# Reading a nanobody interface on a GNAT acetyltransferase

Target, a GNAT family acetyltransferase from Cribrihabitans marinus, possibly a single domain: MSSTIVRRLLSTDQRRLAAHFQRLDRHSLHARFGAGISPYRASLYADSVFTAEALVYGAFPDGCLRAVAELRPLPNAWPKRAEAAFSVEPRWQGRGIGDRLMHRVLTVAQNRGIRELHLLCLPGNLRMQNLAQKHRARLHRLPGQVEAHLTRPFPTPFSITQEMAGEYRALADAMFQWRR

Starting nanobody: EVQLQASGGGLVQAGGSLRLSCAASGRTGNLRNMAWFRQAPGKEREFVTAINLNDDSTSYTDSVKGRFTISRDNAKNTVYLEMNSLKPEDTAVYYCATNRSPYGTILTGESYYYYWGQGTQVTVSS

The site spans target strands carrying Arg72, Glu83, Leu120 and Glu147, plus a helix and loop around Phe33. The nanobody engages it mainly through CDR3. Numbering is sequential along each chain, not by an antibody scheme.

All structures and outcomes here are computed, with nothing measured in the laboratory. Each mutant is built from and compared with the current lead, initially the starting nanobody. Swapped residues belong to the binder, and the residues they contact belong to the target.

## 1. Pro102Leu and Gly104Ser

Pro102 rests on target Glu83 and Ala85, while Gly104 makes a backbone hydrogen bond with Phe33. What do larger side chains do here?

Result: The mutant is expected to be a stronger binder and becomes the current lead. Leu102 also reaches Glu70, Arg72 and Ala84 and, unlike proline, has a backbone NH, which may explain its new bond to Glu83. Ser104 keeps glycine's contact, so leucine is the likelier contributor.

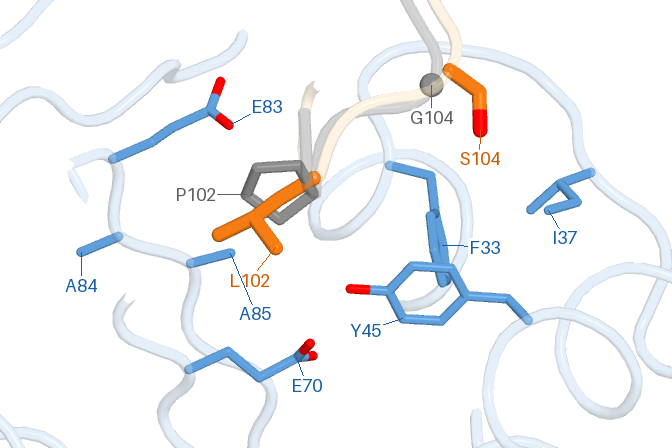
Pro102Leu and Gly104Ser near target Phe33, Glu70, Glu83 and Ala85, with old side chains gray, new ones orange and target residues blue. Dashes in these pictures mark polar contacts in a single prediction; the text follows the consensus of the predictions, so the two can differ.

## 2. Arg100Asp and Ser111His

Arg100 sits near the like-charged target Arg72, and Ser111 hydrogen-bonds to His118. How does this pair fare?

Result: It is a predicted gain, and both swaps are kept. Asp100 forms a salt bridge with Arg72, plausibly replacing repulsion with attraction. His111 only grazes Arg81 and Glu147.

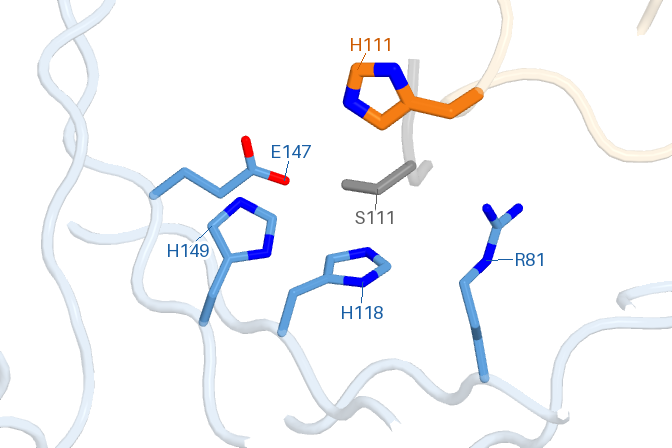
Ser111His beside target Arg81, His118 and Glu147.

## 3. Tyr103Ser and Tyr114Trp

Tyr103 lies against target Arg32, Phe33, Ala85 and Leu120. Tyr114 covers Leu74 and Pro75 and hydrogen-bonds to Glu83. What follows from shrinking one and enlarging the other?

Result: The swaps are computed to be unfavorable and are dropped. Ser103 touches only Leu120, Trp114 keeps its neighbors without the hydrogen bond, and the pose shifts. Losing the ring at 103 is probably the main cost.

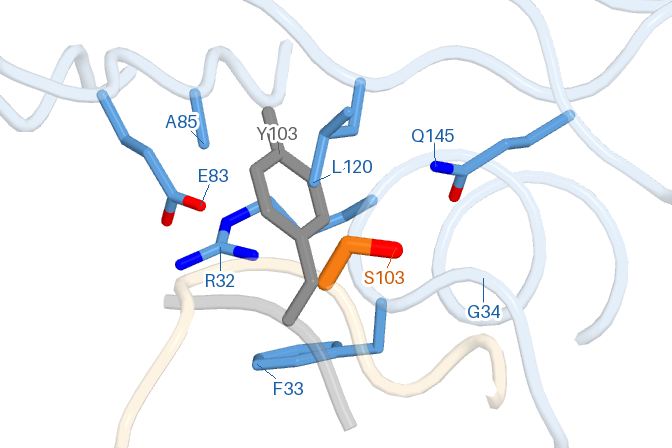
Tyr103Ser among target Arg32, Phe33, Ala85 and Leu120.

## 4. Arg27Gln and Asp100Val

Arg27 in CDR1 has no lasting target contact, while Asp100 pairs with Arg72. What happens when both become neutral?

Result: A large predicted loss leaves the current lead in place. Gln27 stays out of contact, Val100 merely brushes Arg72, and binder Tyr114 loses its bond to Glu83. Valine may suit this charged spot poorly, though the swaps are not tested separately.

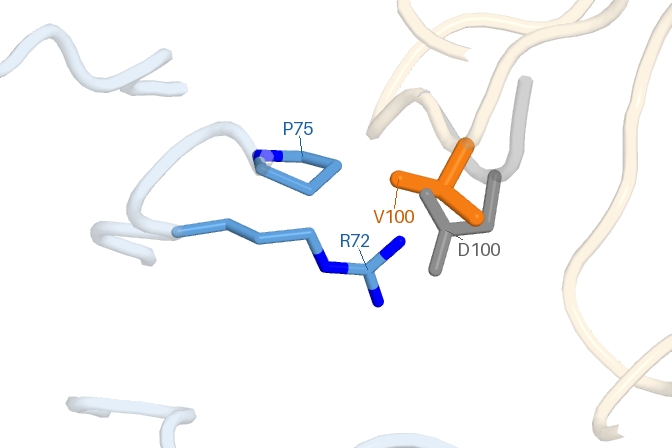
Asp100Val near target Arg72 and Pro75.

## 5. Ser104Phe, Thr108Val and Tyr112Phe

Ser104 bonds to target Phe33 through its backbone, Thr108 has no stable partner, and Tyr112 hydrogen-bonds to Glu147. What is the effect of removing three hydroxyls?

Result: The trio is expected to help and enters the current lead. Phe104 adds packing against Phe33, Ile37, Arg41 and Tyr45. Val108 meets Leu142, and Phe112 spreads across Glu83, His118, Leu119, Leu120 and Glu147. Burying more nonpolar surface probably accounts for the gain.

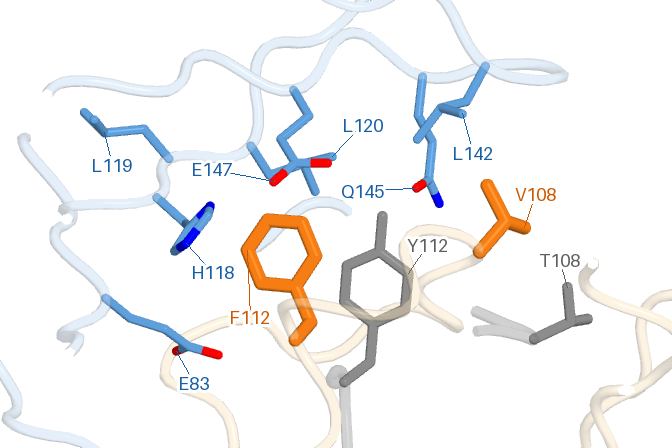
Tyr112Phe and Thr108Val near target His118, Leu120, Leu142 and Glu147.

## 6. Tyr103Trp, Thr105Val and Val108Ala

Tyr103 lies between target Phe33 and Leu120, Thr105 hydrogen-bonds to the Gly34 backbone, and Val108 touches Leu142. How do these swaps compare?

Result: Predicted binding is about unchanged, so none is kept. Trp103 still spans Phe33 and Leu120, suggesting that another large aromatic fits. Val105 loses the hydrogen bond and Ala108 loses contact, with no evident net cost.

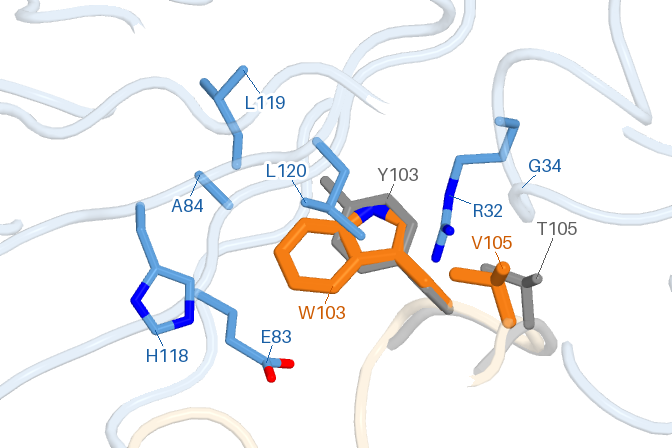
Tyr103Trp and Thr105Val near target Gly34, Glu83 and Leu120.

## 7. Asp100Lys and Phe112Lys

Asp100 pairs with target Arg72, and Phe112 lies across His118, Leu120 and Glu147. What do two lysines do?

Result: The mutant is computed to be roughly neutral and is not adopted. Lys100 retains only a backbone bond to Arg72, and Lys112 skims Glu83, His118 and Glu147. The contacts do not explain this tolerance, but it suggests that neither the salt bridge nor the ring is indispensable.

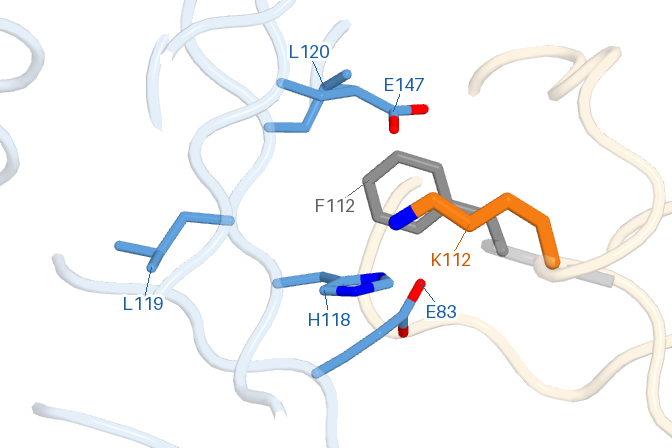
Phe112Lys beside target Glu83, His118 and Glu147.

## 8. Asp100Glu and Val108Thr

Asp100 holds target Arg72, while Val108 touches Leu142 and makes a backbone bond to Gln145. Do these conservative swaps matter?

Result: Little change is predicted, and the current lead stands. Glu100 preserves the salt bridge. Thr108 makes only faint contact, again suggesting that valine contributes little.

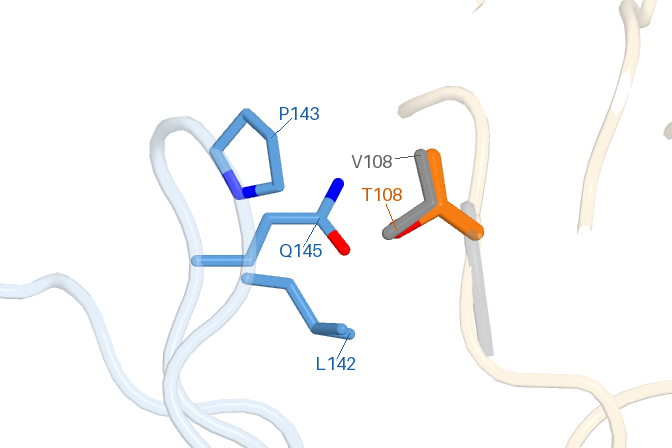
Val108Thr near target Leu142 and Gln145.

## 9. Asn54Phe and Thr105Gly

Asn54 in CDR2 just reaches target Arg41, and Thr105 bonds to Gly34. What comes of adding a ring at one position and removing a side chain at the other?

Result: The pair is computed to be favorable and is carried forward. Phe54 covers Ala35, Gly36, Ile37 and Arg41, probably supplying a new hydrophobic anchor. Gly105 makes little contact but may free space, as binder Tyr103 shifts toward Gly34 and Cys121.

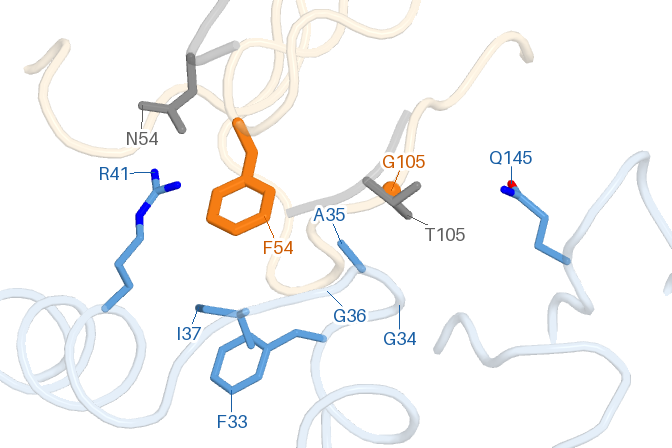
Thr105Gly and Asn54Phe along target Gly34, Ala35, Gly36, Ile37 and Arg41.

## 10. Leu102Ile and Tyr103His

Leu102 sits among target Glu70, Arg72 and Glu83 through Ala85. Tyr103 touches Phe33, Gly34, Leu120 and Cys121. Can related side chains stand in?

Result: The mutant is expected to be a weaker binder and is set aside. Ile102 keeps leucine's contacts, but His103 retains only Leu120. The smaller, more polar ring likely fills this space less well.

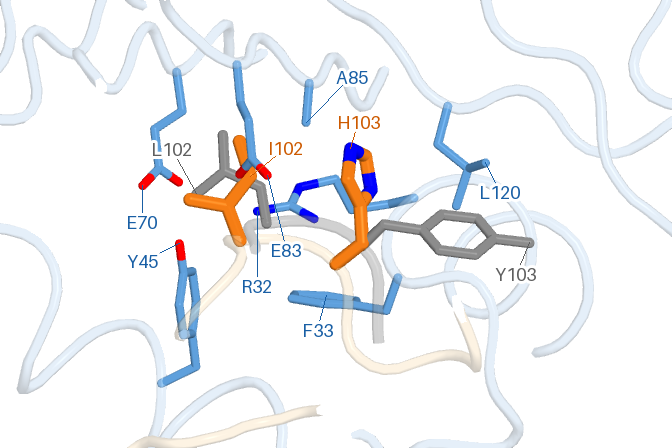
Leu102Ile and Tyr103His among target Phe33, Glu70, Glu83 and Leu120.

## 11. Leu102Gly and Tyr115Gln

Leu102 packs against the target strands and makes backbone bonds to Arg32 and Glu83. Tyr115 rests on Pro75. How does the binder respond to these swaps?

Result: They are expected to hurt greatly and are discarded. Gly102 keeps both bonds but none of the packing, and Gln115 only grazes Asn76. Backbone bonds apparently cannot make up for the lost side-chain contact.

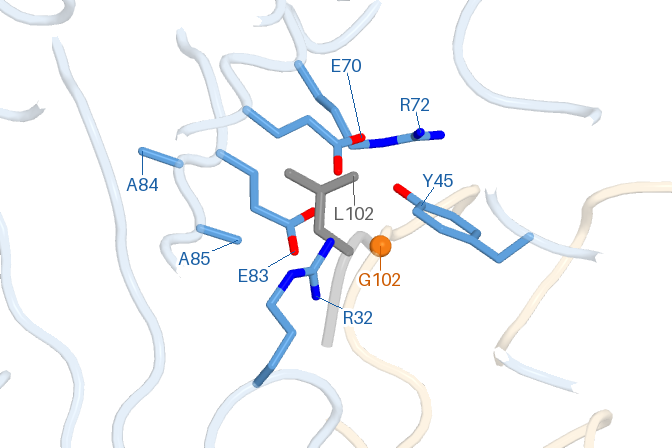
Leu102Gly near target Arg32, Glu70, Glu83 and Ala85.

## 12. Ser101Val and Leu107Glu

Ser101 hydrogen-bonds to target Glu83, and Leu107 leans on Leu120. What if the polar position turns nonpolar, and vice versa?

Result: The predicted loss is large, and neither swap is retained. Val101 touches Glu83 but has no hydroxyl to offer it. Glu107 leaves Leu120 for a hydrogen bond with Gln145. Either mismatch could be responsible.

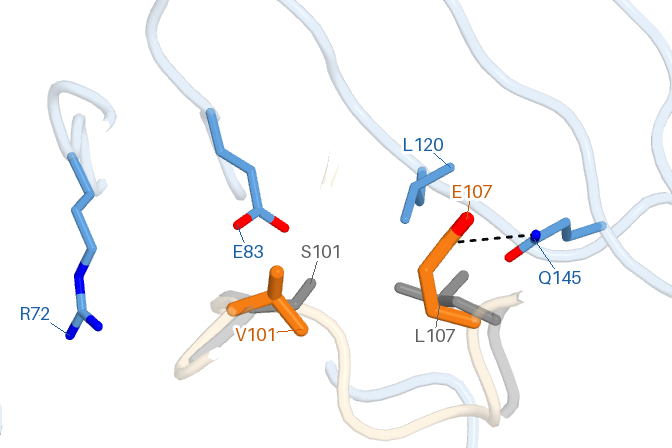
Leu107Glu and Ser101Val near target Glu83, Leu120 and Gln145.

## 13. Phe54Met, Tyr103Arg and Leu107Phe

Phe54 covers target Ala35 through Ile37, Tyr103 spans Phe33 and Leu120, and Leu107 also touches Leu120. How do three different bulky residues perform?

Result: The mutant is expected to be a much weaker binder, so the current lead stays. Met54 leaves the loop and barely reaches Arg41. Arg103 bonds to the Ala31, Arg32 and Leu120 backbones but brings charge between nonpolar side chains. Phe107 contacts Leu120 and Gln145. The cost may be shared.

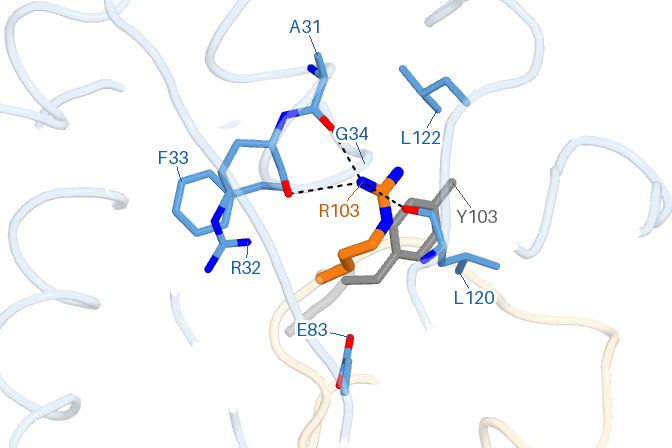
Tyr103Arg among target Ala31, Arg32, Phe33 and Leu120.

## 14. Phe54Tyr and Asp100Arg

Phe54 lies on target Ala35, Gly36, Ile37 and Arg41, while Asp100 pairs with Arg72. What do an added hydroxyl and a reversed charge do?

Result: They are computed to be unfavorable and are not kept. Tyr54 loses Ala35 and Gly36, and Arg100 loses the salt bridge. Since the Lys100 mutant is tolerated, reduced loop packing may matter more than charge alone.

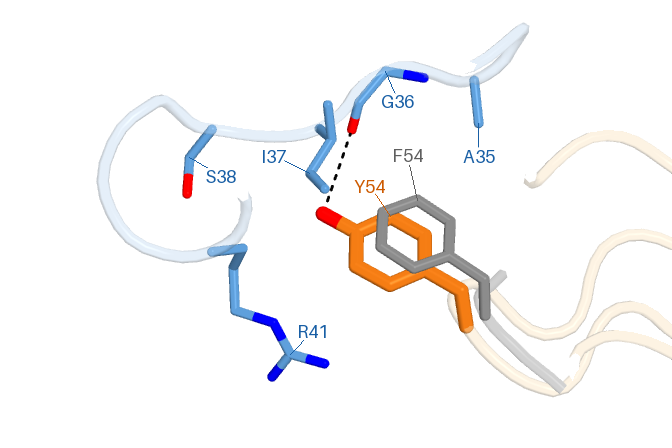
Phe54Tyr beside target Ala35, Gly36, Ile37 and Arg41.

## 15. Asp100Gly and Leu107Phe

Asp100 holds target Arg72 by side chain and backbone, and Leu107 rests on Leu120. What follows when one shrinks and the other grows?

Result: This pair is computed to be strongly unfavorable and is dropped. Gly100 keeps only the backbone bond. Phe107 still touches Leu120, but binder Phe54 slips off Ala35 and Gly36. Added flexibility or extra bulk may unsettle CDR3.

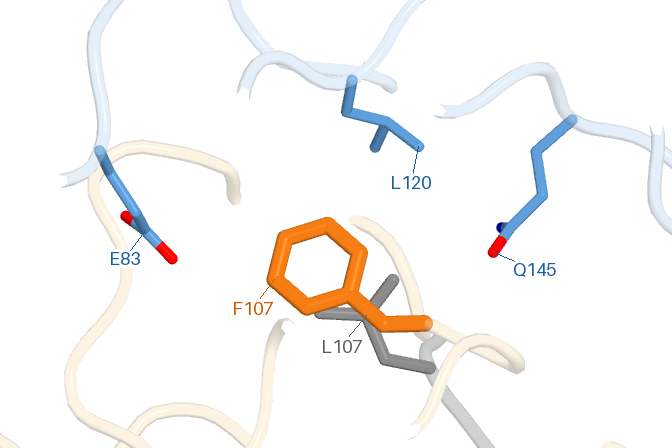
Leu107Phe near target Glu83, Leu120 and Gln145.

## What the predictions favor

The best design is mutant 9, expected to be a much stronger binder than the start, with a confidently modelled interface. It carries Asn54Phe, Arg100Asp, Pro102Leu, Gly104Phe, Thr105Gly, Thr108Val, Ser111His and Tyr112Phe.

Final sequence: EVQLQASGGGLVQAGGSLRLSCAASGRTGNLRNMAWFRQAPGKEREFVTAINLFDDSTSYTDSVKGRFTISRDNAKNTVYLEMNSLKPEDTAVYYCATNDSLYFGILVGEHFYYYWGQGTQVTVSS

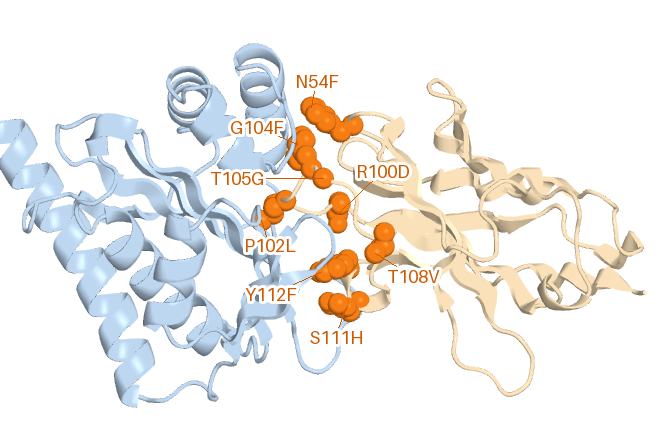
The final complex, with the target pale blue, the binder pale orange and side chains that differ from the start as orange spheres.

Because every mutant combines swaps, preferences at single positions are inferences. The predictions favor a hydrophobic CDR3 core: leucine at 102 against the target strands, a large aromatic at 103 between Phe33 and Leu120, phenylalanine at 104 against Phe33, Ile37 and Tyr45, and leucine at 107 on Leu120. Phenylalanine at 54 extends the interface over target Ala35 through Ile37, with glycine accepted at 105.

Around this core, the predictions favor serine at 101 for target Glu83 and tyrosines at 114 and 115 over Pro75. An acid at 100 suits Arg72, although lysine is tolerated in one combination. Positions 108 and 112 appear more forgiving.

Swaps to avoid, judging by the predicted losses, include glycine at 102, serine, histidine or arginine at 103, glutamate or phenylalanine at 107, methionine or tyrosine at 54, valine at 101, and valine, glycine or arginine at 100.